# An antibody Fv against a Fis family transcriptional regulator

The target is a bacterial Fis family transcriptional regulator, possibly a single domain of it. The site lies toward its C-terminal end, on a group of helices and their adjoining loops. Every structure and binding effect here is computed, not measured.

Target sequence: MPPLRDRREDILPLARQLLAEATIRLKRPIEGLSPRAADQLLRYKWPGNVRELENAMERAVALARVNRTDFDDLPEEVRQAVPVPSPSGHVKALEEVEKEYILAVLALNDGNQTRTAEQLEIGSATLYRKLKKFGAEAGDGEPDSS

Starting Fv: VH: QVQLQQSDAELVKPGASVKISCKASGYTFTDYYMHWAKQKPEQGLEWIGYIYPANGKTKYNEKFKGKATLTADKSSSTAYMQLNSLTSEDSAVYFCKRNWADHWGQGTTLTVSS VL: DIQMTQSPASLSVSVGETVTITCRASENLKDFLAWYQQKQGKSPQLLVYAASHLEDGVPSRFSGSGSGTQYSLKINSLQSEDFGSYYCQHIGGSEWTFGGGTRLEIK

Numbering runs sequentially along each chain, and binder residues are marked heavy or light. Each variant is built on the baseline, the best design so far, and compared with it.

## Light F32Q

Q: Light Phe32, in CDR-L1, packs against target Gln113, Thr114, Ala117, Ser124 and Leu127. Does F32Q weaken or strengthen the binder's grip?

A: It weakens the predicted grip. Glutamine touches only target Ser124, with a hydrogen bond, and the light Asp31 and Asp56 contacts disappear. A flexible polar chain probably cannot replace the ring's broad packing.

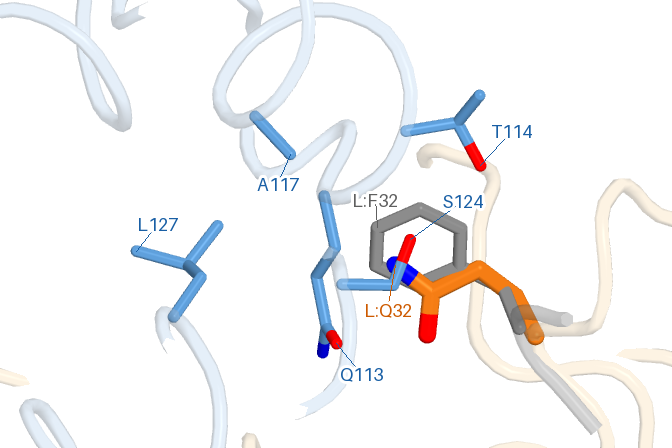
Light F32Q beside target Gln113, Thr114, Ala117, Ser124 and Leu127, with the old side chain gray, the new one orange and the target blue. Each close-up shows one of several predicted models, with close polar atoms joined by dashes; the text counts only contacts that most of the models share.

## Light D56I + G92P

Q: Light Asp56, in CDR-L2, forms a salt bridge with target Lys132, while light Gly92, in CDR-L3, bonds backbone to backbone with target Gln113 and Thr114. Does D56I + G92P bind less or more avidly?

A: Far less avidly, by prediction, and no reliable pose emerges. Isoleucine lacks a charge and proline lacks a backbone NH, so either change could be responsible.

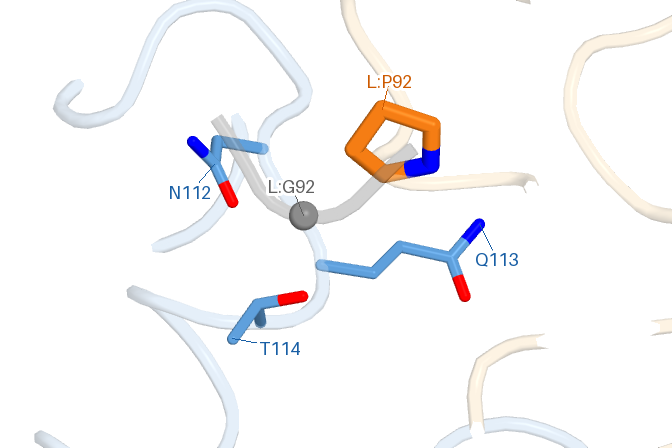
Light G92P near target Asn112, Gln113 and Thr114.

## Heavy D31G

Q: Heavy Asp31, in CDR-H1, pairs with target Lys99 and rests on Leu103. Does D31G undermine what the baseline does well?

A: Yes, it undermines predicted binding. Glycine only grazes target Leu103, and the heavy Tyr50 and light Asp56 contacts also go. The missing salt bridge is a likely cause.

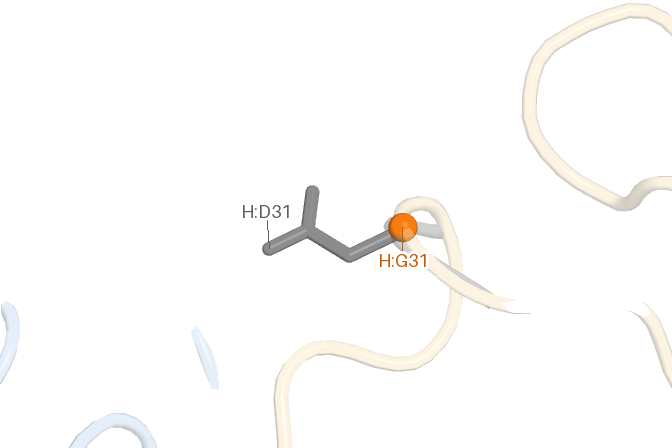
Heavy D31G, with the old binder laid onto the new pose and no target residue close enough to draw.

## Heavy Y33K

Q: Heavy Tyr33, in CDR-H1, packs on target Leu106, Asp110 and Gly111, and hydrogen-bonds to the Gly111 backbone. With Y33K, does the binder hold on any differently?

A: Yes, it is predicted to lose hold badly, with no dependable pose. A positive charge near target Asp110 sounds attractive, but this spot probably needs a ring's flat surface.

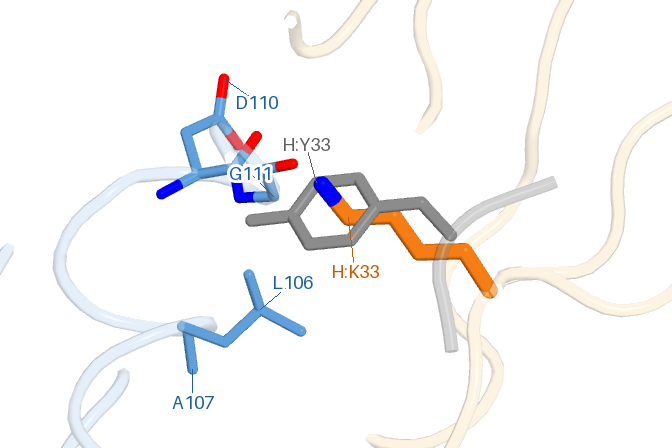
Heavy Y33K near target Leu106, Ala107, Asp110 and Gly111.

## Heavy Y33F + N99Q

Q: Heavy Tyr33 lies against target Leu106, Asp110 and Gly111, and the backbone of heavy Asn99, in CDR-H3, bonds to target Gln113. Does Y33F + N99Q gain or lose affinity?

A: It gains predicted affinity and becomes the baseline. Phenylalanine packs on target Ala107, Asp110 and Gly111, while glutamine touches Gly111 and takes over the bond to its backbone. Hydrogen bonds from heavy Tyr50 and light Asp31 drop out. The new pair may fit this loop better, but neither change can be credited alone.

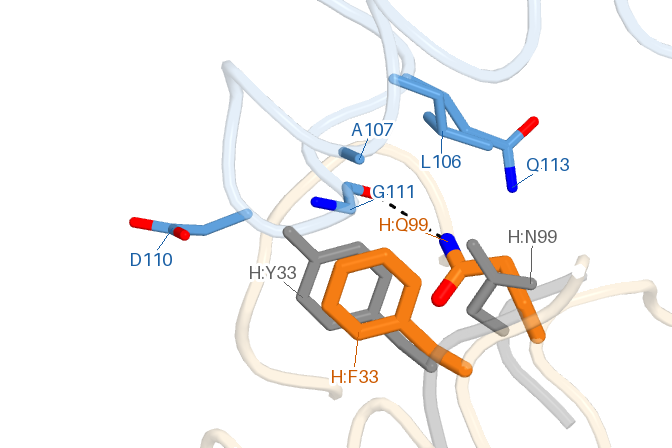
Heavy Y33F + N99Q with target Leu106, Ala107, Asp110, Gly111 and Gln113.

## Heavy D31Y

Q: Heavy Asp31 still meets target Lys99 and Leu103. What is D31Y likely to do to binding?

A: It is expected to diminish it. Tyrosine packs on the same target residues but forms no salt bridge. Since glycine also falls short, charge seems to matter more than bulk here.

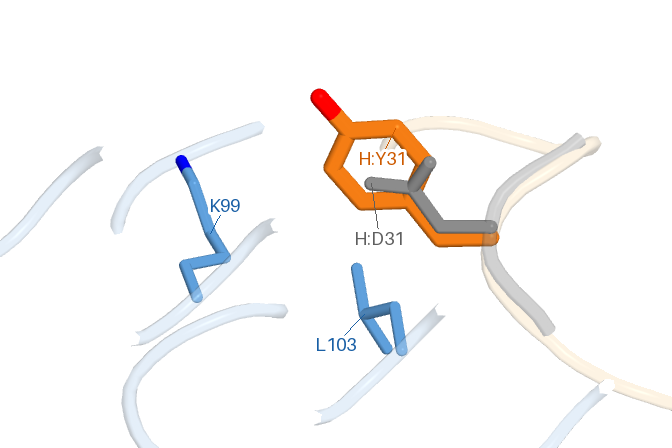
Heavy D31Y with target Lys99 and Leu103.

## Heavy Y32M

Q: Heavy Tyr32, in CDR-H1, hydrogen-bonds to the backbone of target Leu131 and Gly135 and packs on Gly135. Does Y32M weaken or strengthen the grip?

A: It strengthens the modelled grip, and we carry it forward. Methionine keeps only the packing on target Gly135. A flexible nonpolar chain may settle more easily against this helix end, though the contacts do not explain the gain.

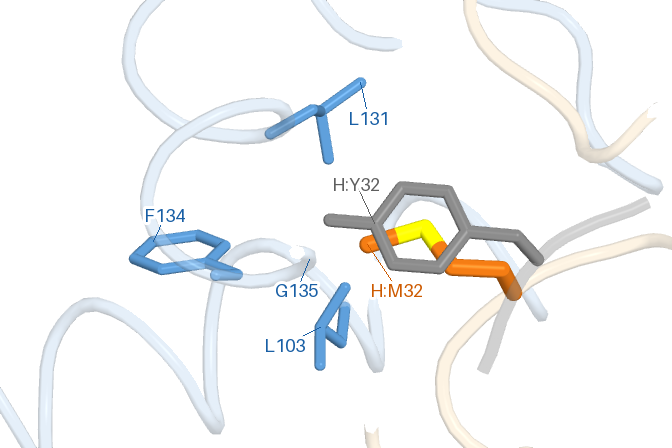
Heavy Y32M with target Leu103, Leu131, Phe134 and Gly135.

## Light Y49L

Q: Light Tyr49, a framework residue, lies along target Ala125, Tyr128 and Arg129 and hydrogen-bonds to Arg129. Does Y49L bind less or more avidly than the baseline?

A: Less avidly, the prediction says. Leucine reaches only target Tyr128, and light Leu46 loses touch with that residue. Tyrosine's reach and hydroxyl probably suit this partly polar helix face better.

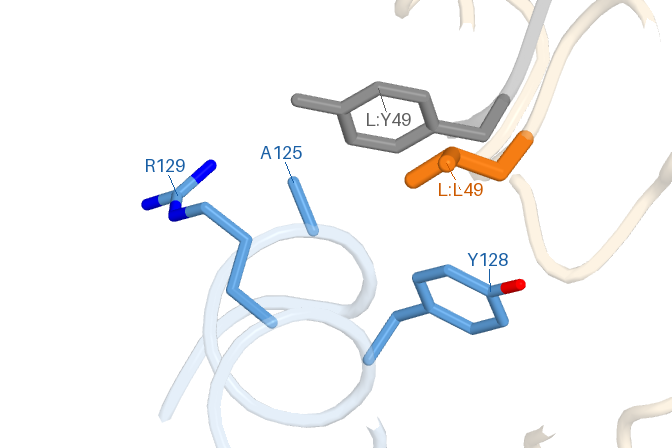
Light Y49L with target Ala125, Tyr128 and Arg129.

## Heavy Y52D + light G92R

Q: Heavy Tyr52, in CDR-H2, packs on target Ala107, and light Gly92 bonds to target Gln113 and Thr114. Does Y52D + G92R undermine the baseline?

A: Yes, it undermines predicted binding severely, leaving no trustworthy pose. Aspartate puts charge on a nonpolar contact, and arginine may crowd a close backbone approach. We cannot apportion the blame.

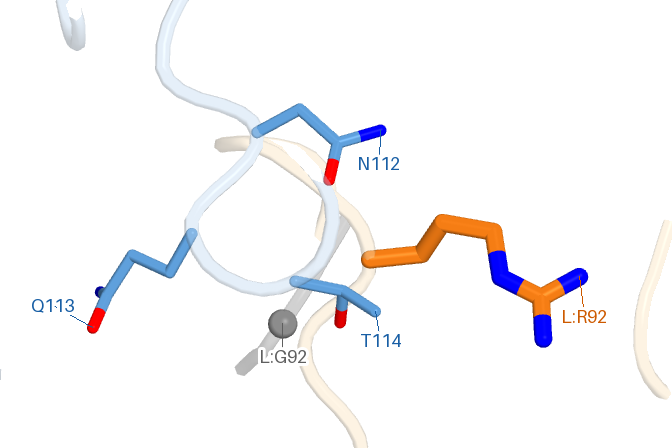
Light G92R near target Asn112, Gln113 and Thr114, with the variant laid onto the earlier design's pose.

## Heavy W100V

Q: Heavy Trp100, in CDR-H3, packs on target Leu131 and Gly135 and bonds to the Leu131 backbone. If we swap in W100V, does the hold change?

A: Yes, it is predicted to hold on better, and this becomes the baseline. Valine packs on target Tyr128, Leu131 and Lys132. Heavy Gln99 gains contacts with target Leu106 and Gln113, and heavy Ala101 reaches target Tyr128, although the light Asp56 salt bridge goes. The smaller side chain probably lets the whole loop sit closer.

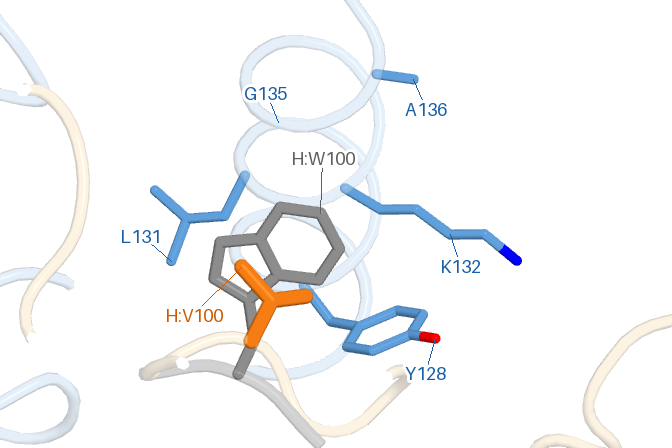
Heavy W100V with target Tyr128, Leu131, Lys132, Gly135 and Ala136.

## Light F32K + G92A

Q: Light Phe32 covers the target patch from Gln113 to Leu127, and light Gly92 pairs with the backbone of target Gln113 and Thr114. Does F32K + G92A gain or lose affinity?

A: It loses a great deal of predicted affinity. Lysine touches just target Thr114 and Ser124, alanine makes no lasting contact, and neighbouring contacts reshuffle. Lost packing and lost backbone pairing could each contribute.

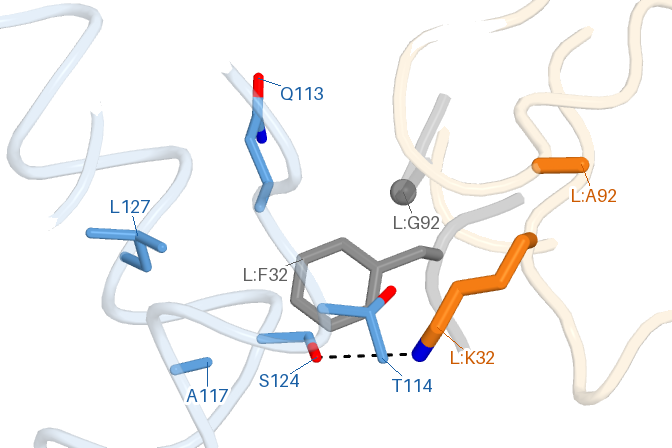
Light F32K + G92A with target Gln113, Thr114, Ala117, Ser124 and Leu127.

## Light G92S

Q: Light Gly92 meets target Gln113 and Thr114 through its backbone alone. What is G92S likely to do?

A: It likely diminishes binding, according to the prediction. Serine keeps the pairing with target Gln113 and makes its own bonds to Thr114, but the backbone-to-backbone bond with Thr114 is gone. Even a small side chain seems to disturb the geometry.

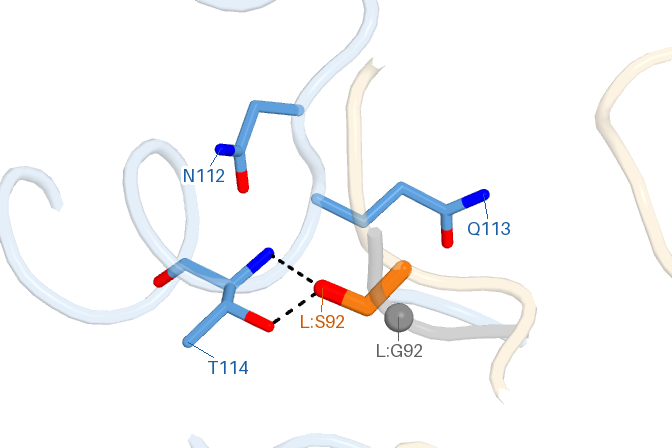
Light G92S with target Asn112, Gln113 and Thr114.

## Light G92D

Q: Starting again from light Gly92, paired with target Gln113 and Thr114, does G92D weaken or strengthen the grip?

A: It greatly weakens the computed grip. Only the bond to target Gln113 survives there, while heavy Ala101 leaves target Tyr128 and light Ser94 loses its bond to target Asn109. A charged side chain is probably harder still to accommodate in so close an approach.

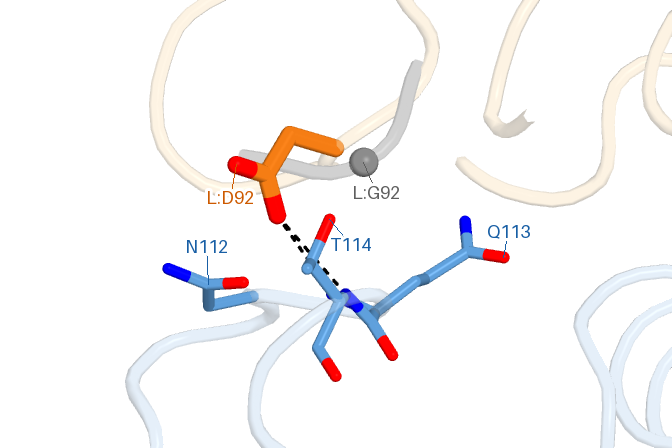
Light G92D with target Asn112, Gln113 and Thr114.

## Light S94A

Q: Light Ser94, in CDR-L3, hydrogen-bonds to the backbone of target Asn109 and Asp110 and packs on Asp110. Does S94A bind less or more avidly?

A: About equally avidly in the prediction, so the baseline stands. Alanine keeps the packing, and bonds appear from heavy Thr28 to target Gly139 and from light His53 to target Arg129. Either the hydroxyl adds little or these gains offset its loss.

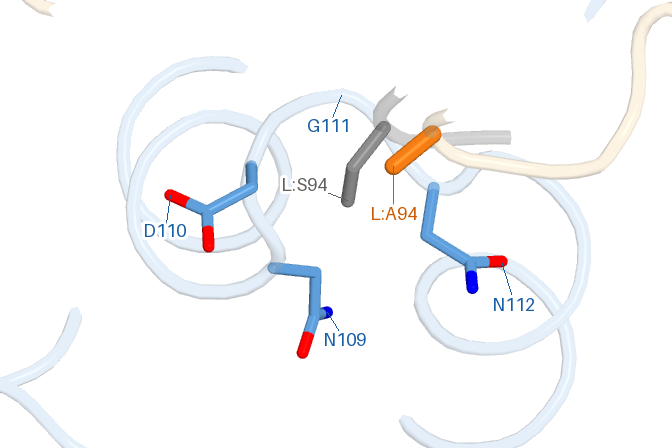
Light S94A with target Asn109, Asp110, Gly111 and Asn112.

## Heavy V100F

Q: Heavy Val100 sits against target Tyr128, Leu131 and Lys132. Does V100F undermine that arrangement?

A: Yes, predicted binding falls. Phenylalanine packs on target Leu106, Gln113 and Leu131, and heavy Gln99 loses its contacts with target Leu106 and Gln113. Despite some new contacts nearby, the ring seems to displace its neighbour, as tryptophan may have done.

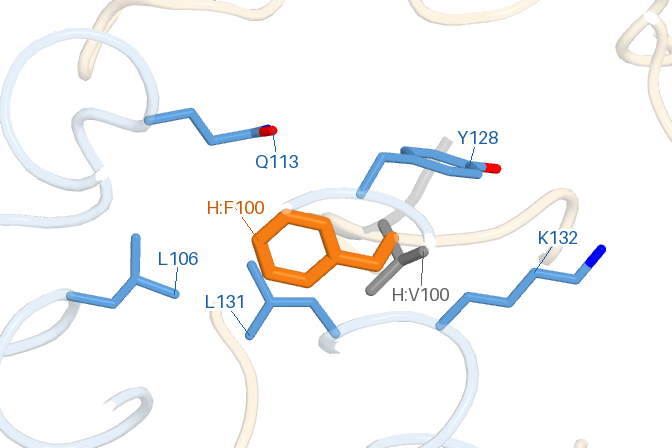
Heavy V100F with target Leu106, Gln113, Tyr128, Leu131 and Lys132, the old binder laid onto the new pose.

## Heavy Q99D

Q: Heavy Gln99 packs on target Leu106, bonds to the target Gly111 backbone, and uses its own backbone to bond to target Gln113. With Q99D, does the binder hold on any differently?

A: Not really; the predicted hold is about the same, and we keep glutamine. Aspartate retains only the bond to target Gln113, suggesting that the backbone matters more here than the side chain.

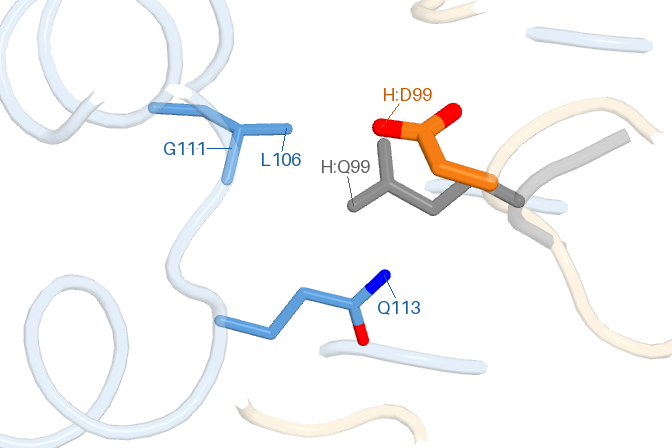
Heavy Q99D with target Leu106, Gly111 and Gln113.

## The resulting design

The best design carries heavy Y32M + Y33F + N99Q + W100V and an unchanged light chain. It is predicted to bind far better than the start, with a confidently modelled interface in which heavy Met32 now rests on target Phe134.

Final Fv: VH: QVQLQQSDAELVKPGASVKISCKASGYTFTDMFMHWAKQKPEQGLEWIGYIYPANGKTKYNEKFKGKATLTADKSSSTAYMQLNSLTSEDSAVYFCKRQVADHWGQGTTLTVSS VL: DIQMTQSPASLSVSVGETVTITCRASENLKDFLAWYQQKQGKSPQLLVYAASHLEDGVPSRFSGSGSGTQYSLKINSLQSEDFGSYYCQHIGGSEWTFGGGTRLEIK

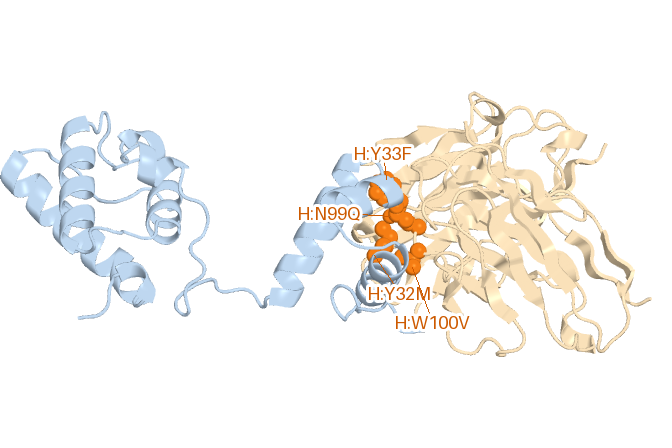
The whole final complex, with the target pale blue, the binder pale orange and the changed side chains as orange spheres.

## What this target wants

On the light chain, the predictions favor an aromatic ring at position 32, covering the patch around target Ala117 and Leu127, and tyrosine at 49 along the helix bearing target Tyr128. They favor glycine at light 92, where the backbone pairs with target Gln113 and Thr114.

On the heavy chain, they favor aspartate at 31 facing target Lys99, methionine over tyrosine at 32, a ring at 33 against target Asp110 and Gly111, and compact, nonpolar valine at 100 beside target Tyr128 and Leu131. Heavy 99 and light 94 appear more forgiving.

They argue against trading the rings at heavy 33 or light 32 for polar chains, shortening light Tyr49 to leucine, removing the charge at heavy 31, putting a large aromatic at heavy 100, or adding a side chain at light 92.